User: The target is a MerR family transcriptional regulator from Pseudomonas aeruginosa.

Target sequence: MKIGELAKLTGLATSRIRFYEASGLIRSQRKANGYRDYAADTVWILELVTGARGAGFSLEEIARLLPSGDGAWQHGELLEGLRRKVAEIEALQRRLEQNKAQLLVAIER

Starting minibinder: SDEEIAAKTALYGLLIRKQNRIARRLLRVLREDPSMKRDARNVFLVLRRYTRQMIRDARAAGNREGYRALMRHLRRLNRIIREIDAM

Predicted structure:
Amino acid sequence: MKIGELAKLTGLATSRIRFYEASGLIRSQRKANGYRDYAADTVWILELVTGARGAGFSLEEIARLLPSGDGAWQHGELLEGLRRKVAEIEALQRRLEQNKAQLLVAIER
Amino acid sequence: SDEEIAAKTALYGLLIRKQNRIARRLLRVLREDPSMKRDARNVFLVLRRYTRQMIRDARAAGNREGYRALMRHLRRLNRIIREIDAM
Repeated sequence: MKIGELAKLTGLATSRIRFYEASGLIRSQRKANGYRDYAADTVWILELVTGARGAGFSLEEIARLLPSGDGAWQHGELLEGLRRKVAEIEALQRRLEQNKAQLLVAIER
Repeated sequence: SDEEIAAKTALYGLLIRKQNRIARRLLRVLREDPSMKRDARNVFLVLRRYTRQMIRDARAAGNREGYRALMRHLRRLNRIIREIDAM
């Protein structure tokens, strides 16, 4: 699909899509007519990328979870990366609660 | 381990919710622009392919809860694809 169609299906501005392409998070193939063509998988990848950004993934972390080669990305590797990130967030939540509890004790002294 | 199964089940729920967000957007786009039918259908086929892979993984791991949730979602995707084909 062309970038205009991808923008409609993802709800993203074309400038944002070009940013993700330039960052290596998605890719396109050049058609014989000079236009860039995006695979249908790109819609799912962009949903995961935008969701991962909202969950606190860096662009580098997301890039390591996505394919960089011939456009095939491994489903299991992406899922495992997301699972690891959820666990990191949960650990951070536990540490923040511990820090809060320690501060409350210090205040009461 | 039970901890790993529970974490994977939660991940499947997250991925199902993300696919449902895409599904709602695609169906809205189709109502407004029926010429997008082919592209939208191809996206639903991709979502189905990933869902089928997750189902195989959940079955192999003995993850009954994840398997059932993914099977319900697969049936939903199949209904949507049939609706698109009838448009």

Advisor: Every structure and every change in binding here comes from prediction, not measurement.

User: What happens with methionine in place of Leu15 and tyrosine in place of Met54 in the binder?

Advisor: The pair is predicted to be damaging. Leu15, on helix 1, lies against target Trp44 and Leu79, and Met54, on helix 2, also meets Leu79. The variant has no reliable pose; the new shapes may fit this hydrophobic patch poorly.

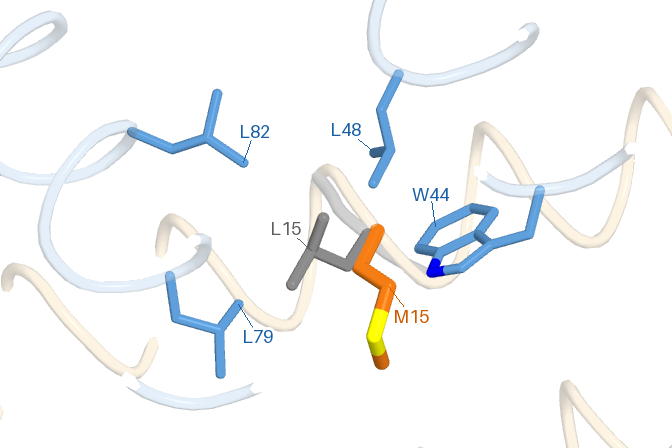
Methionine in place of Leu15, overlaid on the earlier pose near target Trp44 and Leu79, with the old side chain gray, the new orange and the target's residues blue. Dashes in these pictures mark polar contacts in a single prediction; the description keeps to bonds found in a majority of the models.

User: And valine in place of Leu14, with arginine in place of Lys18?

Advisor: This is predicted to be advantageous and becomes the running best. Arg18 keeps lysine's packing against target Trp44 and Glu47 and adds a salt bridge to Glu47. Position 14, also on helix 1, makes no lasting contact either way, though either replacement could contribute.

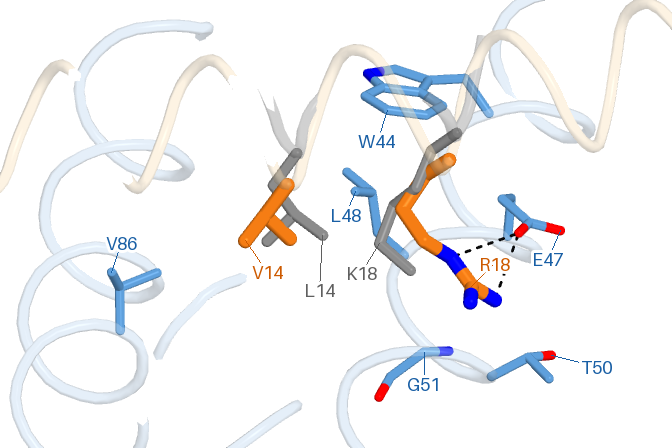
Arginine in place of Lys18 and valine in place of Leu14, with target Trp44 and Glu47.

User: What about serine in place of Arg18 and methionine in place of Arg21?

Advisor: Together they are predicted to be severely damaging. Both arginines pair with target Glu47, and losing those positive charges may explain why no convincing pose emerges.

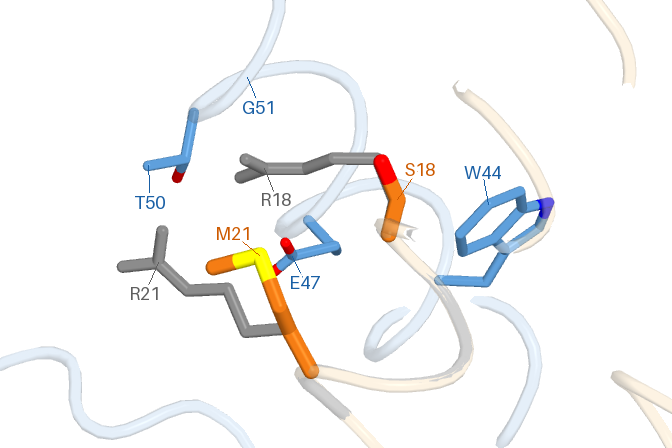
Serine in place of Arg18 and methionine in place of Arg21, overlaid on the earlier pose near target Glu47.

User: Glutamate in place of Gln19?

Advisor: This replacement alone is predicted to be very damaging. Gln19, on helix 1, rests against target Trp44, and the variant cannot be placed reliably. Burying a charge beside that ring is probably costly.

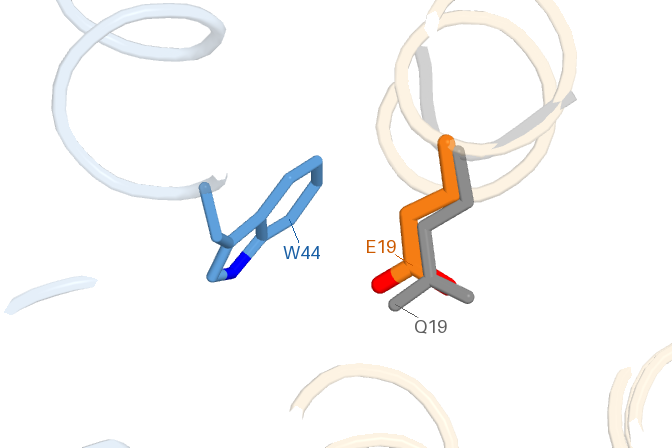
Glutamate in place of Gln19, overlaid on the earlier pose beside target Trp44.

User: How do glutamine in place of Arg49 and glutamate in place of Asp57 fare?

Advisor: These helix 2 replacements are predicted to be strongly damaging. Arg49 forms a salt bridge with target Asp41, while Asp57 has no consistent partner. The new pose is uncertain, perhaps because neutral glutamine cannot keep that bridge.

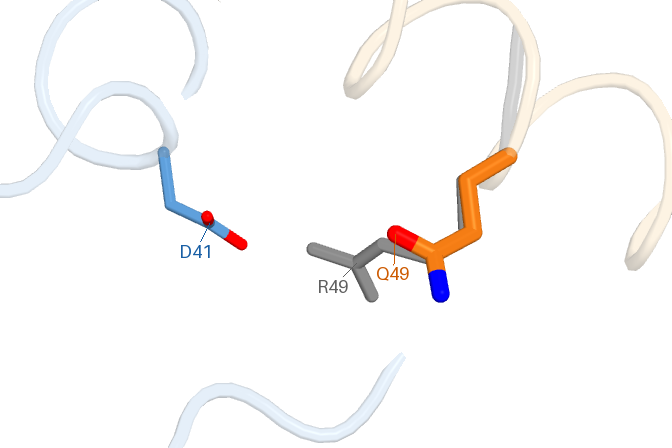
Glutamine in place of Arg49, overlaid on the earlier pose beside target Asp41.

User: What about lysine in place of Arg18 and asparagine in place of Asp39?

Advisor: This round is predicted to be highly advantageous, and both replacements enter the running best. Lys18 gives up the salt bridge to target Glu47 but keeps its packing. On helix 2, Asp39 sits near the like-charged target Glu5, whereas Asn39 hydrogen-bonds to it, plausibly turning repulsion into attraction. Binder Tyr50 and Met54 also gain contact with target Leu65.

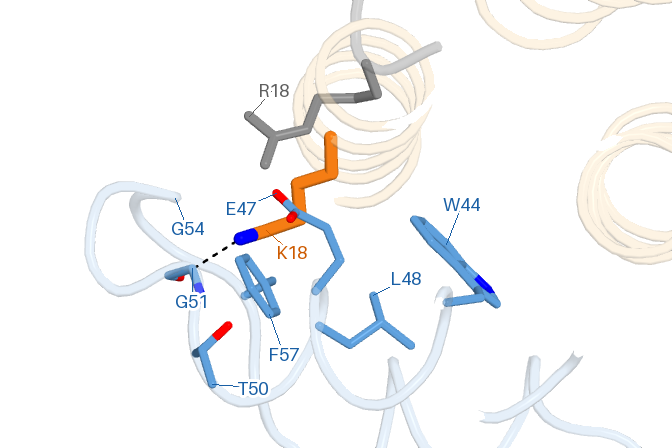
Lysine in place of Arg18, with target Trp44 and Glu47.

User: Phenylalanine in place of Leu26, with glutamate in place of Tyr50?

Advisor: The combination is predicted to be severely damaging, leaving no trustworthy pose. Leu26, on helix 1, touches target Leu9. Tyr50, on helix 2, hydrogen-bonds to target Asp41 and nestles against Trp44, Leu65, Leu66 and Pro67. Glutamate would lose that aromatic packing and might repel Asp41; phenylalanine's bulk could matter too.

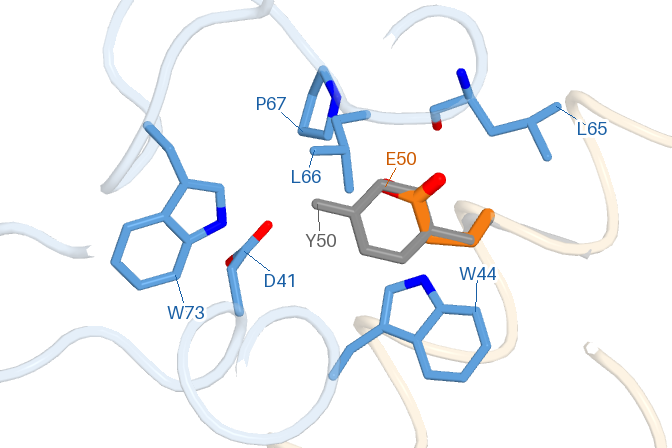
Glutamate in place of Tyr50, overlaid on the earlier pose near target Asp41 and Trp44.

User: And aspartate in place of Asn39, with glutamate in place of Asp57?

Advisor: That is predicted to be very damaging, with no dependable pose. Asn39 hydrogen-bonds to target Glu5, while Asp57 only grazes target Leu65, so renewed repulsion at Glu5 seems the likelier cause.

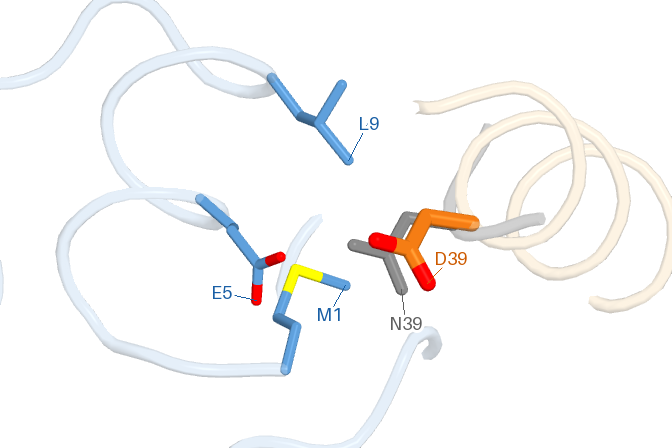
Aspartate in place of Asn39, overlaid on the earlier pose near target Glu5.

User: What comes of valine in place of Ile22 and serine in place of Asp33?

Advisor: They are predicted to be strongly damaging. Ile22, on helix 1, fits against target Val43, Trp44 and Glu47, and Asp33, in the binder's loop, pairs with target Lys8. The variant's placement is unclear, but reduced packing and a lost salt bridge could both contribute.

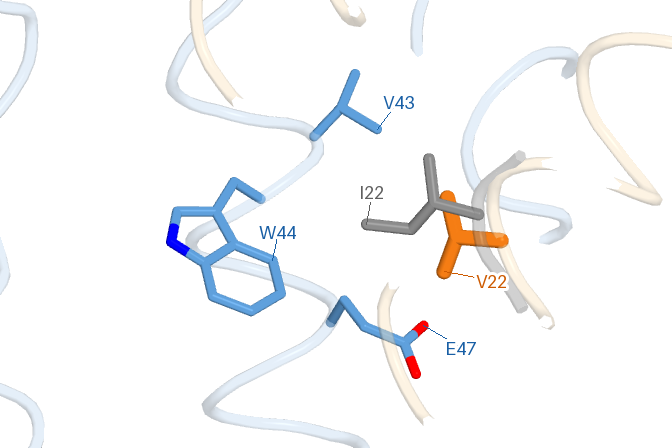
Valine in place of Ile22, overlaid on the earlier pose near target Val43, Trp44 and Glu47.

User: Glutamine in place of Val46 and serine in place of Arg49?

Advisor: This round is predicted to be damaging. Val46 touches target Ala40 and Asp41, but the longer, polar glutamine keeps only Asp41, and Ser49 loses the salt bridge there. The pose shifts, separating binder Leu11 from target Phe57 and binder Ile22 from target Val43.

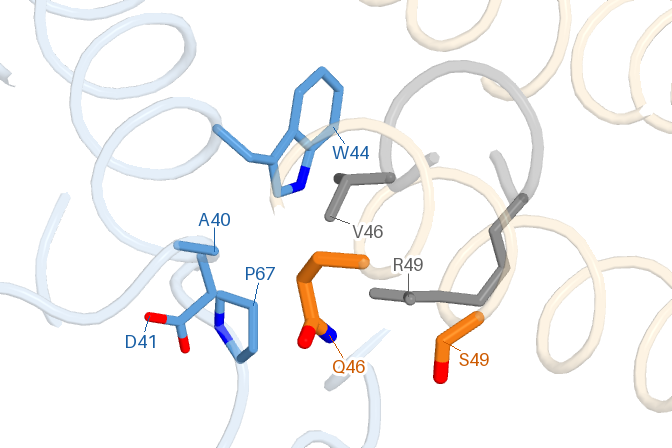
Glutamine in place of Val46 and serine in place of Arg49, with target Ala40 and Asp41.

User: What about phenylalanine in place of Tyr50?

Advisor: It is predicted to be severely damaging, and no credible pose remains. Only the hydroxyl is removed, suggesting that its polarity or its hydrogen bond to target Asp41 matters in this design.

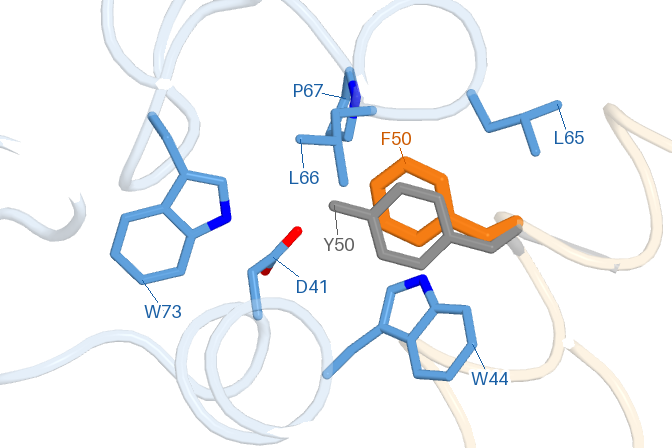
Phenylalanine in place of Tyr50, overlaid on the earlier pose near target Asp41 and Trp44.

User: Methionine in place of Lys8?

Advisor: This is predicted to be advantageous and joins the running best. Lys8, on helix 1, sits near the similarly positive target Arg64, whereas Met8 lies against target Leu79, so trading repulsion for hydrophobic contact probably helps. As the pose shifts, binder Glu4, Leu15 and Tyr50 reach target Arg83, Trp73 and Gly71 respectively. Binder Leu11 leaves target Phe57, and Tyr50 leaves target Leu65 and Leu66.

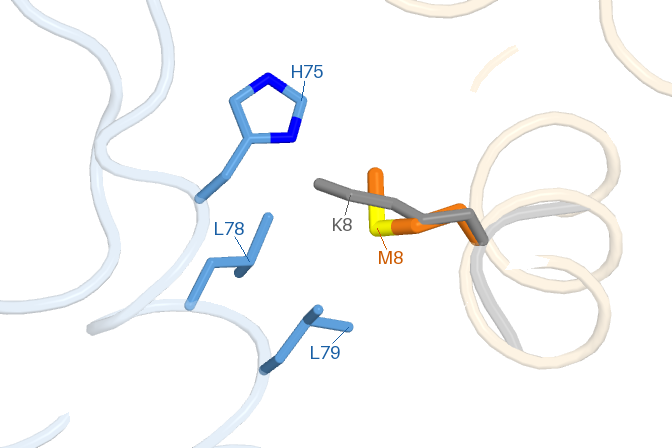
Methionine in place of Lys8 near target Leu79, with the old binder overlaid on the new pose.

User: How about isoleucine in place of Gln19 and valine in place of Asn39?

Advisor: The pair is predicted to be very damaging, with no reliable pose. Valine cannot keep asparagine's hydrogen bond to target Glu5, and branched isoleucine may fit target Trp44 less well than glutamine.

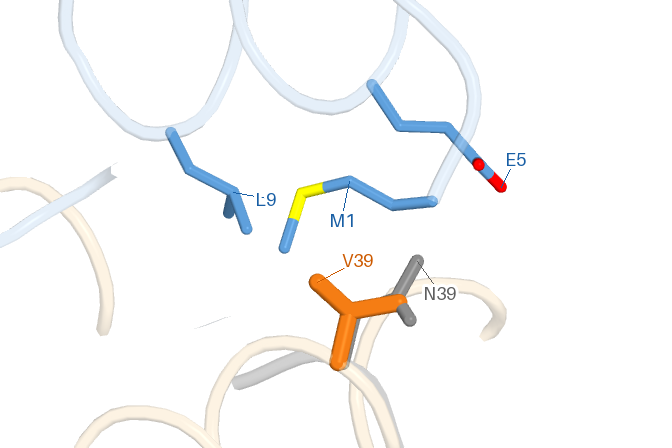
Valine in place of Asn39, overlaid on the earlier pose near target Glu5.

User: And glutamate in place of Asp57 by itself?

Advisor: It is predicted to be tolerated, and the running best stays. Both side chains touch and hydrogen-bond to target His75. Glutamate adds a hydrogen bond to the backbone of target Trp73, while binder Glu4 loses its bridge to target Arg83. This hints that its partner replacements drove the earlier losses, although the pose has since changed.

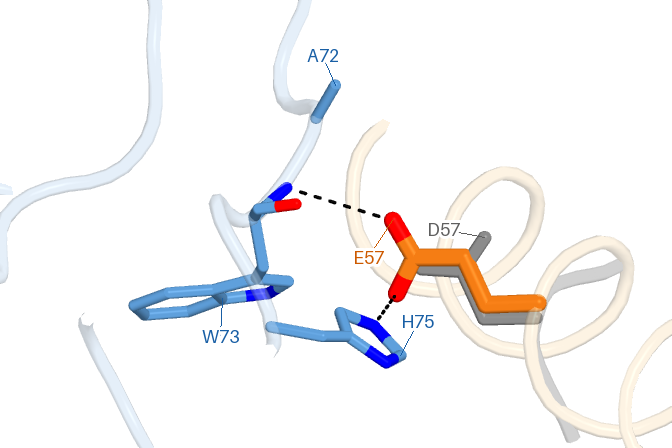
Glutamate in place of Asp57, with target Trp73 and His75.

User: Alanine in place of Leu26, with arginine in place of Gln53?

Advisor: These are predicted to be tolerated, without displacing the running best. Gln53, on helix 2, only brushes target Gly71 and Ala72, whereas arginine meets Ala72 and forms a salt bridge with Asp70. Losses may offset this: Ala26 scarcely reaches target Leu9, and binder Glu4 and Val43 lose target Arg83 and Ala40 respectively.

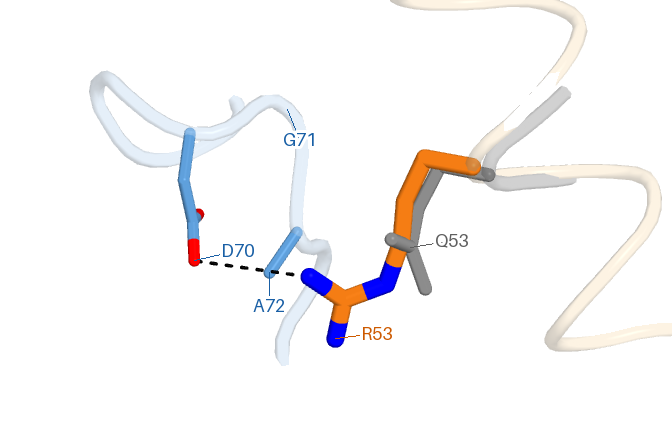
Arginine in place of Gln53, with target Asp70 and Ala72.

User: What about lysine in place of Met36 and threonine in place of Gln53?

Advisor: This round is predicted to be strongly damaging. Met36, on helix 2, covers target Glu5 and Leu9, but lysine merely skims Glu5. Binder Arg25 loses target Thr10 and Gly11, and binder Asp33 loses its bridge to target Lys8. That loosening probably outweighs threonine's closer contact with target Gly71 and Ala72.

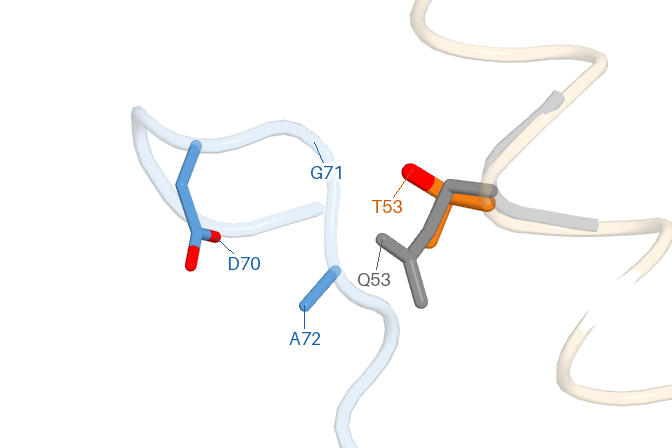
Threonine in place of Gln53, with target Gly71 and Ala72.

User: Which design is best overall?

Advisor: The best carries methionine in place of Lys8, valine in place of Leu14 and asparagine in place of Asp39. It is predicted to be far better than the start, with a confidently modelled interface.

Its sequence: SDEEIAAMTALYGVLIRKQNRIARRLLRVLREDPSMKRNARNVFLVLRRYTRQMIRDARAAGNREGYRALMRHLRRLNRIIREIDAM

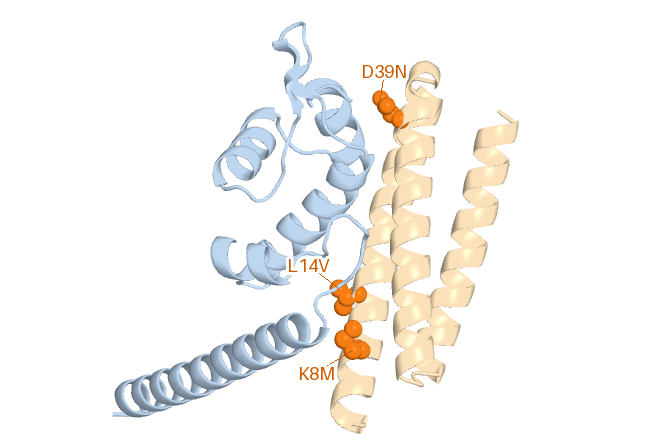
The final complex, with the target pale blue, the binder pale orange and side chains that differ from the start as orange spheres.

User: What does this target want from a binder?

Advisor: The predictions favor surrounding target Trp44 with hydrophobic Leu15, Ile22 and Leu47, neutral Gln19, and Tyr50. Tyrosine is preferred to phenylalanine where tested, although its hydrogen bond to target Asp41 is absent from the final model. On either side, they favor nonpolar contacts: binder Met8 against target Leu79, and probably Met36 against target Leu9.

Among polar contacts, they favor positive side chains at binder positions 18 and 21 by target Glu47, an acid at 33 by target Lys8, and a neutral hydrogen-bond donor at 39 by target Glu5, though this evidence comes from paired replacements. Binder positions 26, 53 and 57 allow some variation. The predictions argue against negative charge at 19 and, less certainly, at 39 or 50, and against removing Arg49, even though its salt bridge is also missing from the final model.